A protein surface that mixes hydrocarbon, hydroxyl groups, exposed backbone and positive charge poses a problem of matching. Every group that a binder covers gives up contact with water, and each needs something suitable in return. The site considered here, on a bacterial transcriptional regulator of the ArsR family, spreads all these features across helices, strands and a loop.

The target sequence is: MEERRLDLVAELLRALGHPLRLKILDFLREEERCVCEIIPAVGAEQSVVSKHLAVLRQAGVLEARKEGLRVLYRIRDPAILDLYDLAQDFVARRLGELAELAVGFQKPPKE

The starting design is a minibinder of 65 residues: GNPNKRYSPEEVAKELMKEYGVEDNKEFKKFFLKDLEKEFPEGPTKKQLKMFRMEFPFYLKLFLQ

Backbone model:
């Protein structure tokens, strides 16, 4: 049970580990979207988008439903956005630290 | 060669299913034809078919999964 849970958590993190998949999450943040909207919003070929959507769906991040001939995607549990937002905050702090180090190397110590 | 030419639901289903290697799936064919006839009673135009071809692999995957 515990090993199975760790595998699922690792699978989830791997599913988020791609810029196009994060871009898909951002596009779906507020509402369900059809594939016809997702493809141009991501700006990638249909086959590429199809593979990324499959990865996110299989990891339980997205779910899909059929509406006639259309396929609509949504974020299954909005808690995933809290995880993504924390990761973004982490990166933002890291970038701020790197920027301060670069400035510090060019400035004499104030004290 | 008429830009308003329509393709029968049967022609559309046969072509797309062959392209994706699912031509022998009778359950999918019945399901797909029902949706095609509902959305396009006289069949899609060339433009409508071109647009739908982009969505078809997602539609197919959802049915098979």
């Amino acid at each position: 049970m515990e090993e199975r849970r760790l595998d699922l958590v690792a699978e989830l993190l791997r599913a988020l580990g791609h810029p196009l998949r994060l871009k898909i999450l951002d596009f779906l943040r507020e509402e369900e979207r059809c594939v016809c909207e997702i493809i141009p919003a991501v700006g990638a070929e249909q086959s590429v988008v199809s593979k990324h959507l499959a990865v996110l769906r299989q990891a339980g991040v997205l779910e899909a439903r059929k509406e006639g001939l259309r396929v609509l995607y949504r974020i299954r549990d909005p808690a995933i956005l809290d995880l993504y937002d924390l990761a973004q905050d982490f990166v933002a702090r890291r970038l701020g630290e790197l920027a301060e180090l670069a400035v510090g190397f060019q400035k004499p110590p104030k004290e | 060669g008429n830009p308003n030419k329509r393709y029968s639901p049967e022609e559309v289903a046969k072509e797309l299913m062959k392209e994706y290697g699912v031509e022998d799936n009778k359950e999918f064919k019945k399901f797909f034809l029902k949706d095609l006839e509902k959305e396009f009673p006289e069949g899609p135009t060339k433009k409508q078919l071109k647009m739908f071809r982009m969505e078809f692999p997602f539609y197919l995957k959802l049915f098979l999964q």

On the target, Val35, Cys36, Ile39, Gln46 and Ser50 lie in helices. Lys66, Arg70, Val71 and Tyr73 lie in strands, and the loop between the strands carries Gly68 and Leu69. The binder sets its second helix against target Lys66 and Leu69, while its third helix spans the helical and strand regions.

All structures and effects on binding described here come from computational prediction, not from experiment. Each variant makes one substitution in the binder and is compared with the baseline, the best design up to that point.

The substitution p.Phe58Arg puts a long cationic side chain in the third helix, where the phenyl ring touches target Val35, Ile39, Gln46, Ser50, Leu53 and Val71. The variant ranks far lower than the starting design. No reliable bound arrangement emerges, so its contacts are unknown. A positive charge is probably hard to accommodate among these largely nonpolar neighbors, on a face that already carries lysine and arginine.

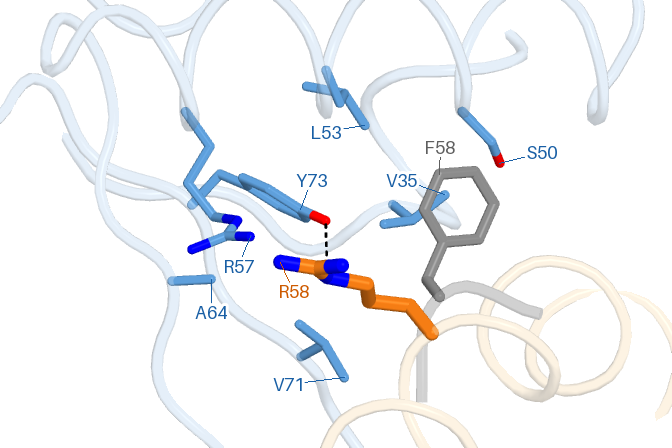
The site of p.Phe58Arg, with the old side chain in gray, the new one in orange and target residues, including Val35, Ser50 and Val71, in blue. Dashes in these pictures mark polar contacts in a single prediction; a bond that most other predictions lack is treated as absent in the text.

In the second helix, Asp35 forms a salt bridge with target Lys66 and rests against target Leu69. Replacing it with a neutral amide, p.Asp35Gln, lowers predicted affinity. The binder cannot be placed with confidence, although loss of the charge pair is a reasonable explanation.

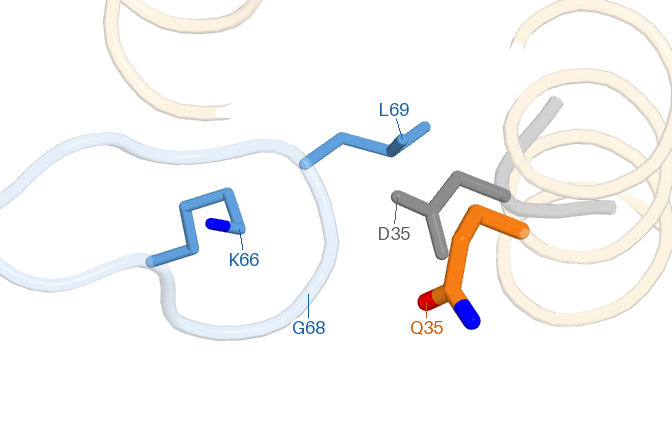
Binder substitution p.Asp35Gln beside target Lys66, Gly68 and Leu69.

With p.Phe58Ser, a small hydroxyl side chain replaces the ring that reaches from target Ile39 to Val71. The ranking is essentially unchanged, and the starting design remains the baseline. Ser58 touches target Val71 and Tyr73 and hydrogen bonds to the latter, while binder Met54 gains contact with target Gln46. These gains apparently offset the loss of a broad nonpolar contact.

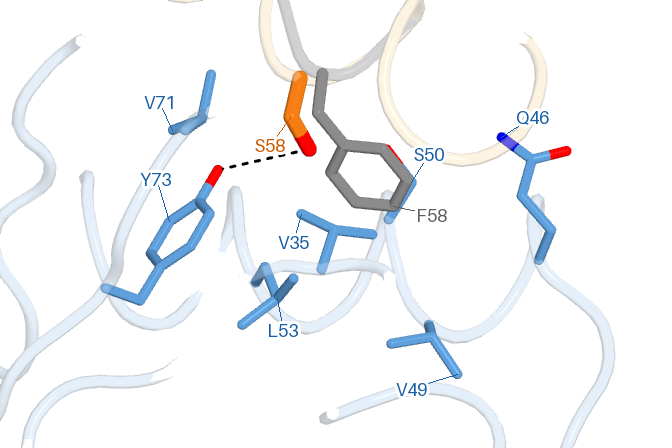
Binder substitution p.Phe58Ser among target Val35, Ser50, Val71 and Tyr73.

One helical turn away, p.Met54Ile exchanges a flexible side chain lying against target Ile39 for a branched one. Predicted affinity stays about level, and methionine is retained. Ile54 contacts target Gln46 instead, with a backbone hydrogen bond to it, so one modest interaction seems to have been traded for another.

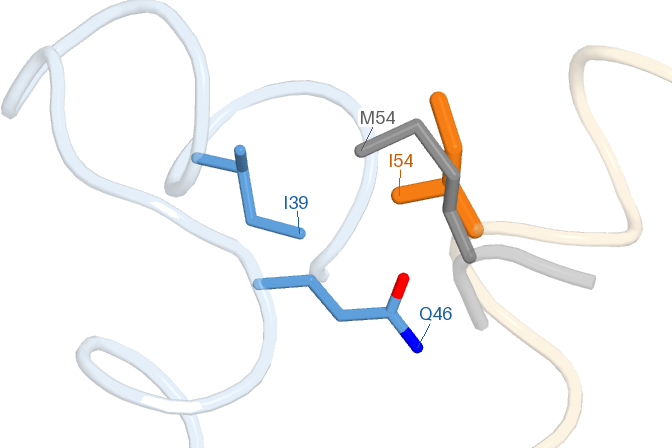
Binder substitution p.Met54Ile with target Ile39 and Gln46.

Leu36, in the second helix, is one of several binder residues gathered around target Leu69, and p.Leu36Glu gives it a carboxylate. This variant ranks lower and yields no dependable model of the complex. The likely cost is desolvation, since a leucine side chain offers a charged group nothing to replace the water it loses.

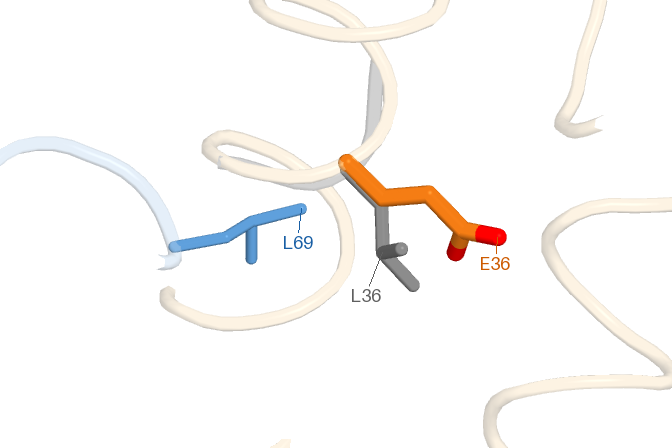
Binder substitution p.Leu36Glu near target Leu69, with the variant laid onto the baseline's pose.

The substitution p.Asp35Gly removes the side chain that meets target Lys66 and Leu69. Predicted affinity is lower, and the binding geometry is uncertain. Glycine cannot supply the salt bridge, and its backbone flexibility may also loosen the second helix.

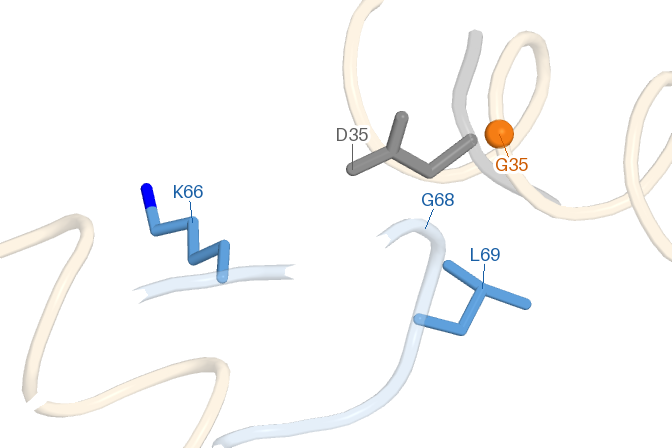
Binder substitution p.Asp35Gly with target Lys66, Gly68 and Leu69.

At the same position, p.Asp35Glu lengthens the acidic partner of target Lys66 by one methylene group. The variant ranks below the baseline, again without a trustworthy placement. Because the charge is conserved, the result suggests that reach and orientation also matter, and that the shorter aspartate holds its carboxylate in a more suitable spot.

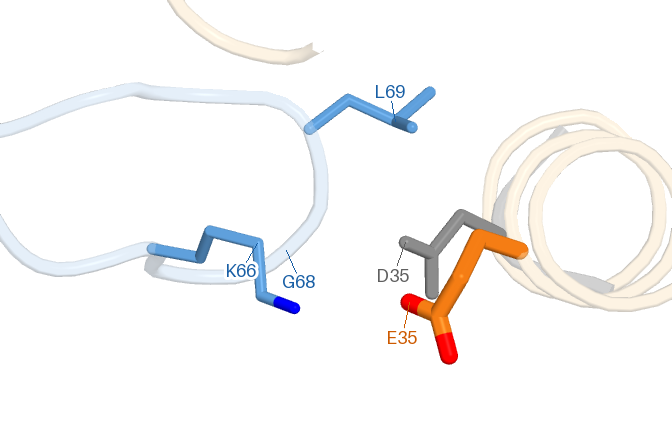
Target Lys66, Gly68 and Leu69 around binder substitution p.Asp35Glu.

In the third helix, p.Phe58Asp installs a short acid where the ring contacts target Val35, Ser50, Leu53 and their neighbors. The variant ranks higher and becomes the baseline. Asp58 hydrogen bonds to target Ser50 and Tyr73 while fitting against Val35, Val71 and Tyr73. Binder Glu55 also gains hydrogen bonds to the backbone of target Val35 and Val71. A patch that looks hydrophobic thus offers hydroxyl groups that can engage a carboxylate, and the smaller residue may let the helix settle more favorably.

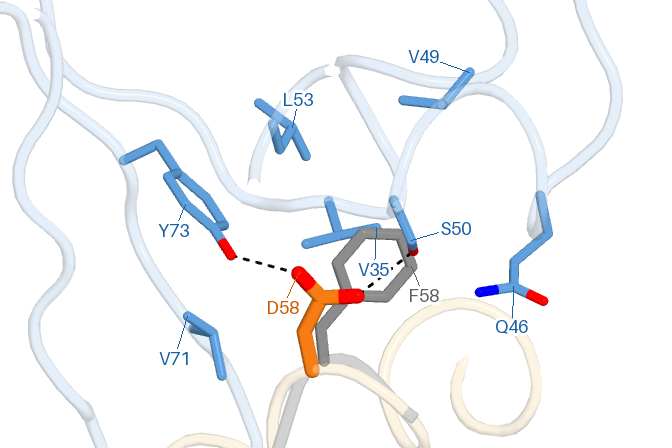
Binder substitution p.Phe58Asp among target Val35, Ser50, Val71 and Tyr73.

On this new baseline, p.Phe32Tyr adds a hydroxyl to a ring in the second helix that leans on target Leu69. Predicted affinity rises, and Tyr32 is carried forward with Asp58. The tyrosine touches the same leucine and gains no new partner, so the contacts do not explain the improvement.

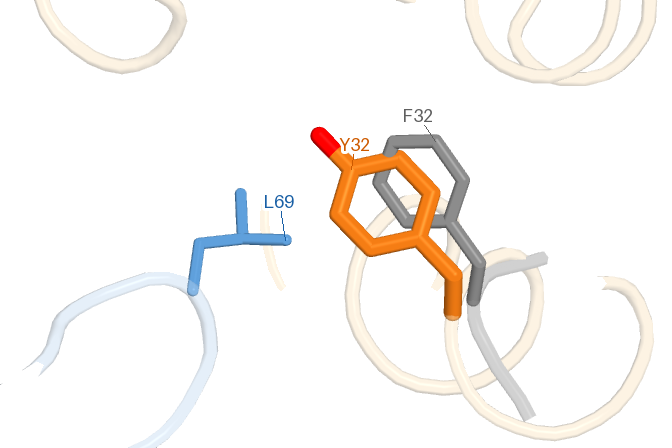
Binder substitution p.Phe32Tyr next to target Leu69.

The reversion p.Asp58Phe exchanges the hydrogen bonds to target Ser50 and Tyr73 for the original ring, now in the presence of binder Tyr32. It ranks lower. Phenylalanine recovers its wide contact, including target Ile39, Gln46 and Leu53, and binder Lys61 regains a hydrogen bond to target Ser50. Covering more surface appears to be worth less here than the polar pairing of aspartate.

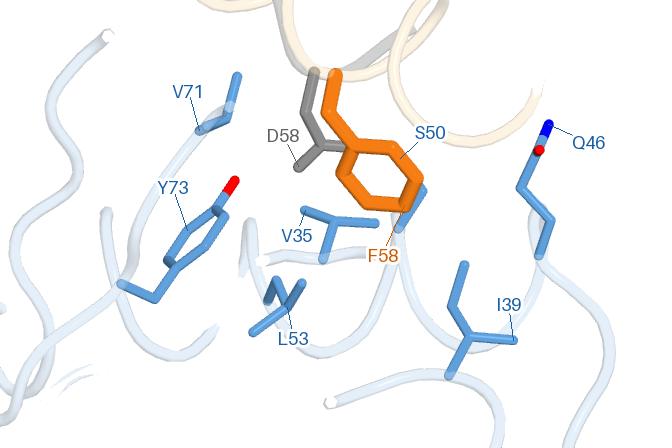
Binder substitution p.Asp58Phe with target Ile39, Gln46, Ser50, Leu53 and Tyr73.

With p.Asp58Asn, the partner of target Ser50 and Tyr73 keeps nearly the same shape but becomes neutral. Predicted affinity is far lower. Asn58 still makes both hydrogen bonds and touches target Val35 and Val71, so the contacts alone hardly account for so large a fall. One plausible reading is that a carboxylate accepts stronger hydrogen bonds than an amide does and better complements this basic face.

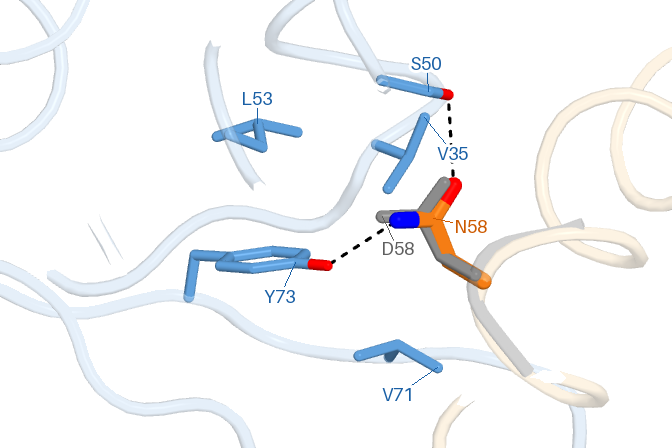
Target Val35, Ser50, Val71 and Tyr73 around binder substitution p.Asp58Asn.

The substitution p.Asp35Pro places a cyclic residue in the second helix, at the position paired with target Lys66. The variant ranks far below the baseline. Pro35 only grazes target Leu69, the salt bridge is gone, and binder Phe31 loses its contact with target Lys66. Contacts also shift along the third helix, where Asp58 no longer lies against target Tyr73. Proline lacks the amide hydrogen that a helix uses, so it probably adds backbone distortion to the loss of charge.

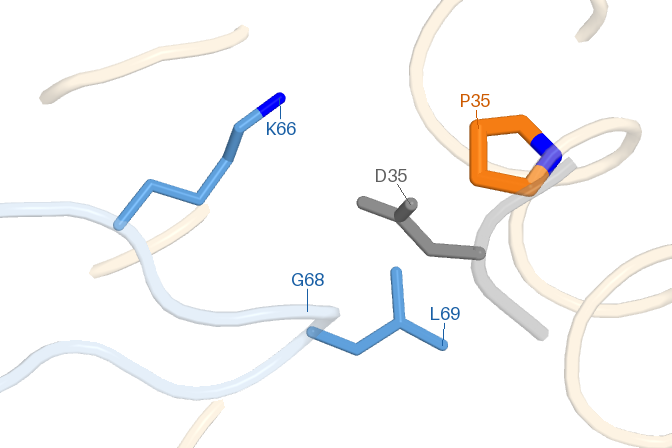
Binder substitution p.Asp35Pro beside target Lys66, Gly68 and Leu69.

Tyr59 in the third helix lies against target Lys66 and Leu69, and p.Tyr59Trp enlarges its ring system. The two designs rank about equally, so tyrosine stays. Trp59 adds contact with target Val71 and a hydrogen bond to the backbone of target Gly68. However, target Lys66 loses both its contact with binder Phe31 and its salt bridge with binder Asp35, and the gains and losses seem to cancel.

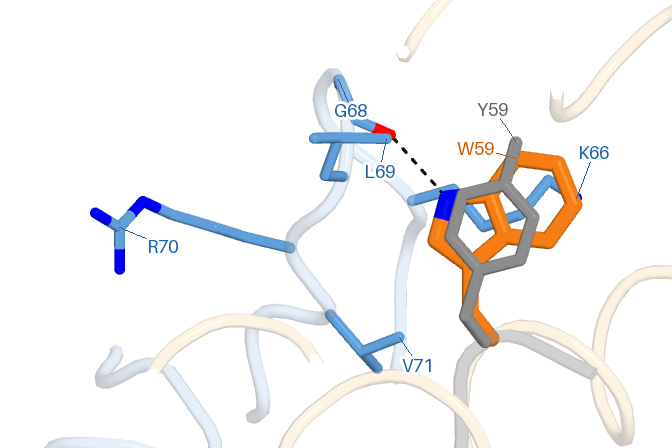
Binder substitution p.Tyr59Trp with target Lys66, Gly68, Leu69 and Val71.

Applied to the baseline containing Tyr32 and Asp58, p.Asp35Gln again neutralizes the partner of target Lys66. This time predicted affinity is far lower. Gln35 keeps contact with target Leu69 but forms no salt bridge. Binder Tyr59 picks up contacts with target Gly68 and Arg70, including a hydrogen bond to the Gly68 backbone, yet these apparently cannot replace the charge pair.

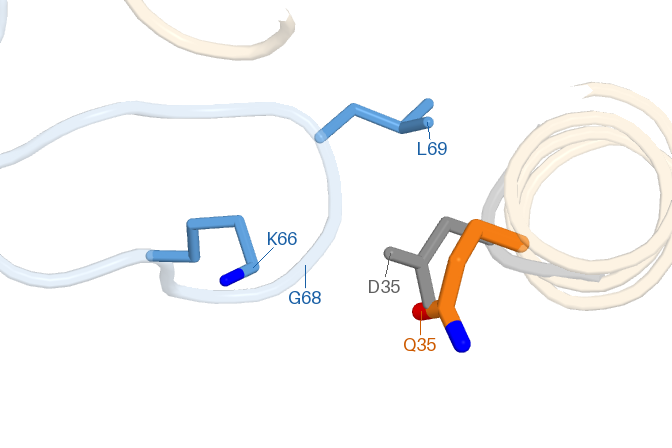
Target Lys66, Gly68 and Leu69 around binder substitution p.Asp35Gln.

The substitution p.Asp58Leu presents target Ser50 and Tyr73 with a branched hydrocarbon in place of their carboxylate partner. The variant ranks far lower, and its position on the target is unresolved. Leucine branches at the same carbon as aspartate, but its side chain cannot hydrogen bond, and it presumably also lacks the broad coverage that partly compensates in phenylalanine.

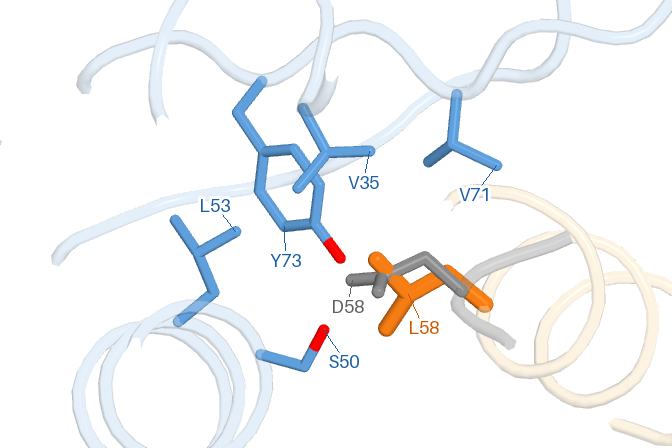
Binder substitution p.Asp58Leu among target Val35, Ser50, Leu53, Val71 and Tyr73.

Glu55, in the third helix, hydrogen bonds to the backbone of target Val35, Cys36 and Val71 and also touches target Arg70. With p.Glu55Ile, predicted affinity falls below that of the baseline. Ile55 touches all these residues but bonds to none. Binder Asp58 loses contact with target Val35, while binder Met54 gains contact with target Gln46. The probable penalty is covering backbone polar groups without giving them a partner.

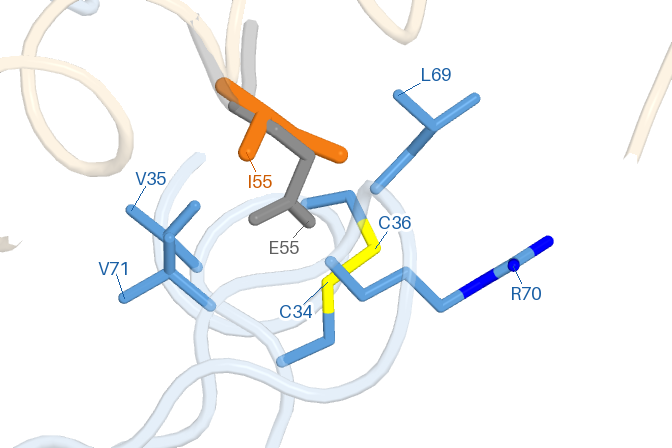
Binder substitution p.Glu55Ile with target Val35, Cys36, Arg70 and Val71.

In p.Glu55Met, an unbranched side chain of similar length replaces the same backbone-bonding glutamate. The result ranks far lower. Met55 lies against target Val35, Cys36 and Arg70, and binder Tyr59 gains contact with target Val71, but the hydrogen bonds are again absent. Both replacements point to the carboxylate as the important feature, though the contacts leave unclear why methionine fares worse than isoleucine.

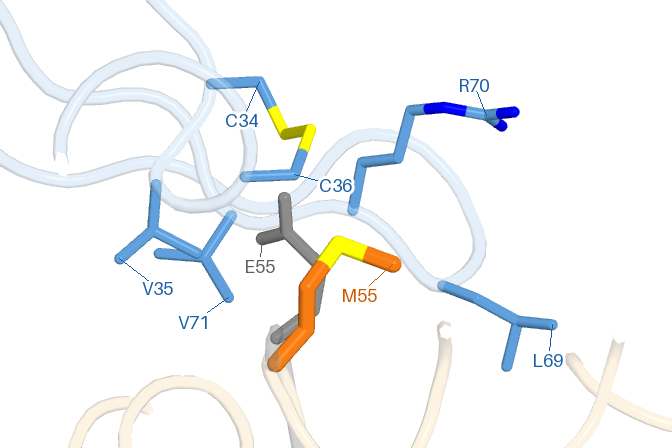
Target Val35, Cys36, Arg70 and Val71 around binder substitution p.Glu55Met.

In the second helix, p.Phe31Glu puts an acid in place of a ring that rests on target Lys66. The variant ranks higher, and Glu31 joins Tyr32 and Asp58 in the baseline. The glutamate forms a salt bridge with that lysine, which is also the partner of binder Asp35. From this position, pairing with the lysine's charge seems more valuable than nonpolar contact with its side chain.

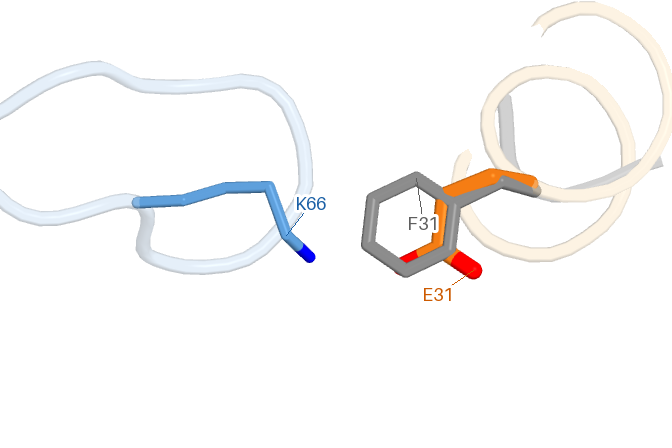
Binder substitution p.Phe31Glu next to target Lys66.

Phe52, early in the third helix, contacts target Leu69, and p.Phe52Pro replaces it with a small residue that constrains the backbone. Predicted affinity is higher, and the substitution is kept. Pro52 scarcely reaches the leucine, but binder Met51 now meets target Leu69 and Arg70, and binder Arg53 gains a backbone hydrogen bond to target Gln46. The benefit is probably indirect. Proline is generally better tolerated near the start of a helix than in its middle, and here it may reposition its neighbors.

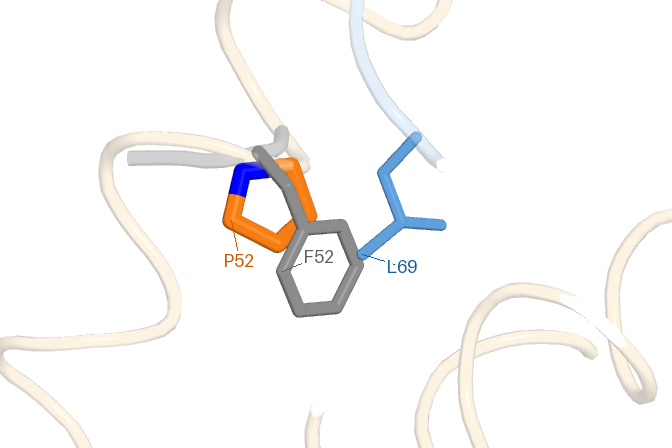
Binder substitution p.Phe52Pro beside target Leu69.

This variant is the best of the series. It combines p.Phe31Glu, p.Phe32Tyr, p.Phe52Pro and p.Phe58Asp, ranks far higher than the starting design, and has a confidently predicted interface.

Its sequence is: GNPNKRYSPEEVAKELMKEYGVEDNKEFKKEYLKDLEKEFPEGPTKKQLKMPRMEFPDYLKLFLQ

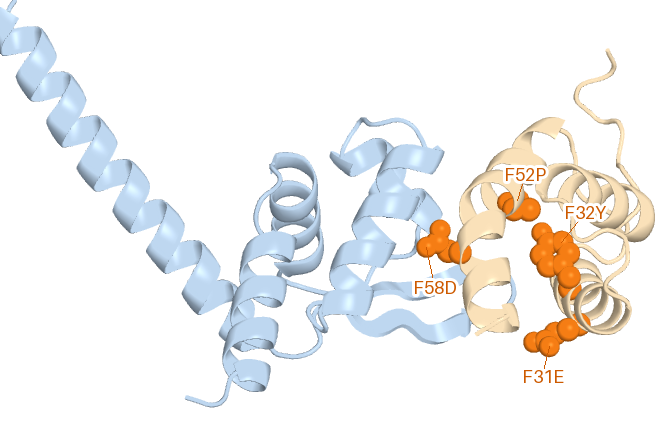
The whole final complex, with the target in pale blue, the binder in pale orange and the side chains that differ from the start as orange spheres.

Against this target, the predictions favor well-placed carboxylates alongside a nonpolar cradle for the loop. Binder position 58 is best filled by aspartate, which engages the hydroxyls of target Ser50 and Tyr73. Position 55 favors glutamate, which reaches the backbone of target Val35, Cys36 and Val71. Target Lys66 is best met by glutamate at binder position 31 together with the shorter aspartate at 35.

The cradle around target Leu69 is formed largely by binder Tyr32, Leu36, Phe40, Met51 and Tyr59, with Glu39 contributing and also pairing with target Arg70. Tyrosine is preferred to phenylalanine at 32, and proline to phenylalanine at 52. Binder Leu62 covers the target's strands and binder Gln65 hydrogen bonds to target Arg57, although no variant tests either. Isoleucine at 54 and tryptophan at 59 are tolerated without predicted gain.

The predictions disfavor a charge at binder position 36, nonpolar replacements at 55, and lengthening, neutralizing or removing the acid at 35, where proline is also costly. At 58 they weigh heavily against arginine and leucine, and even against asparagine, despite its similar shape. At these positions, matching the chemistry of the target group counts for more in predicted affinity than simply touching it.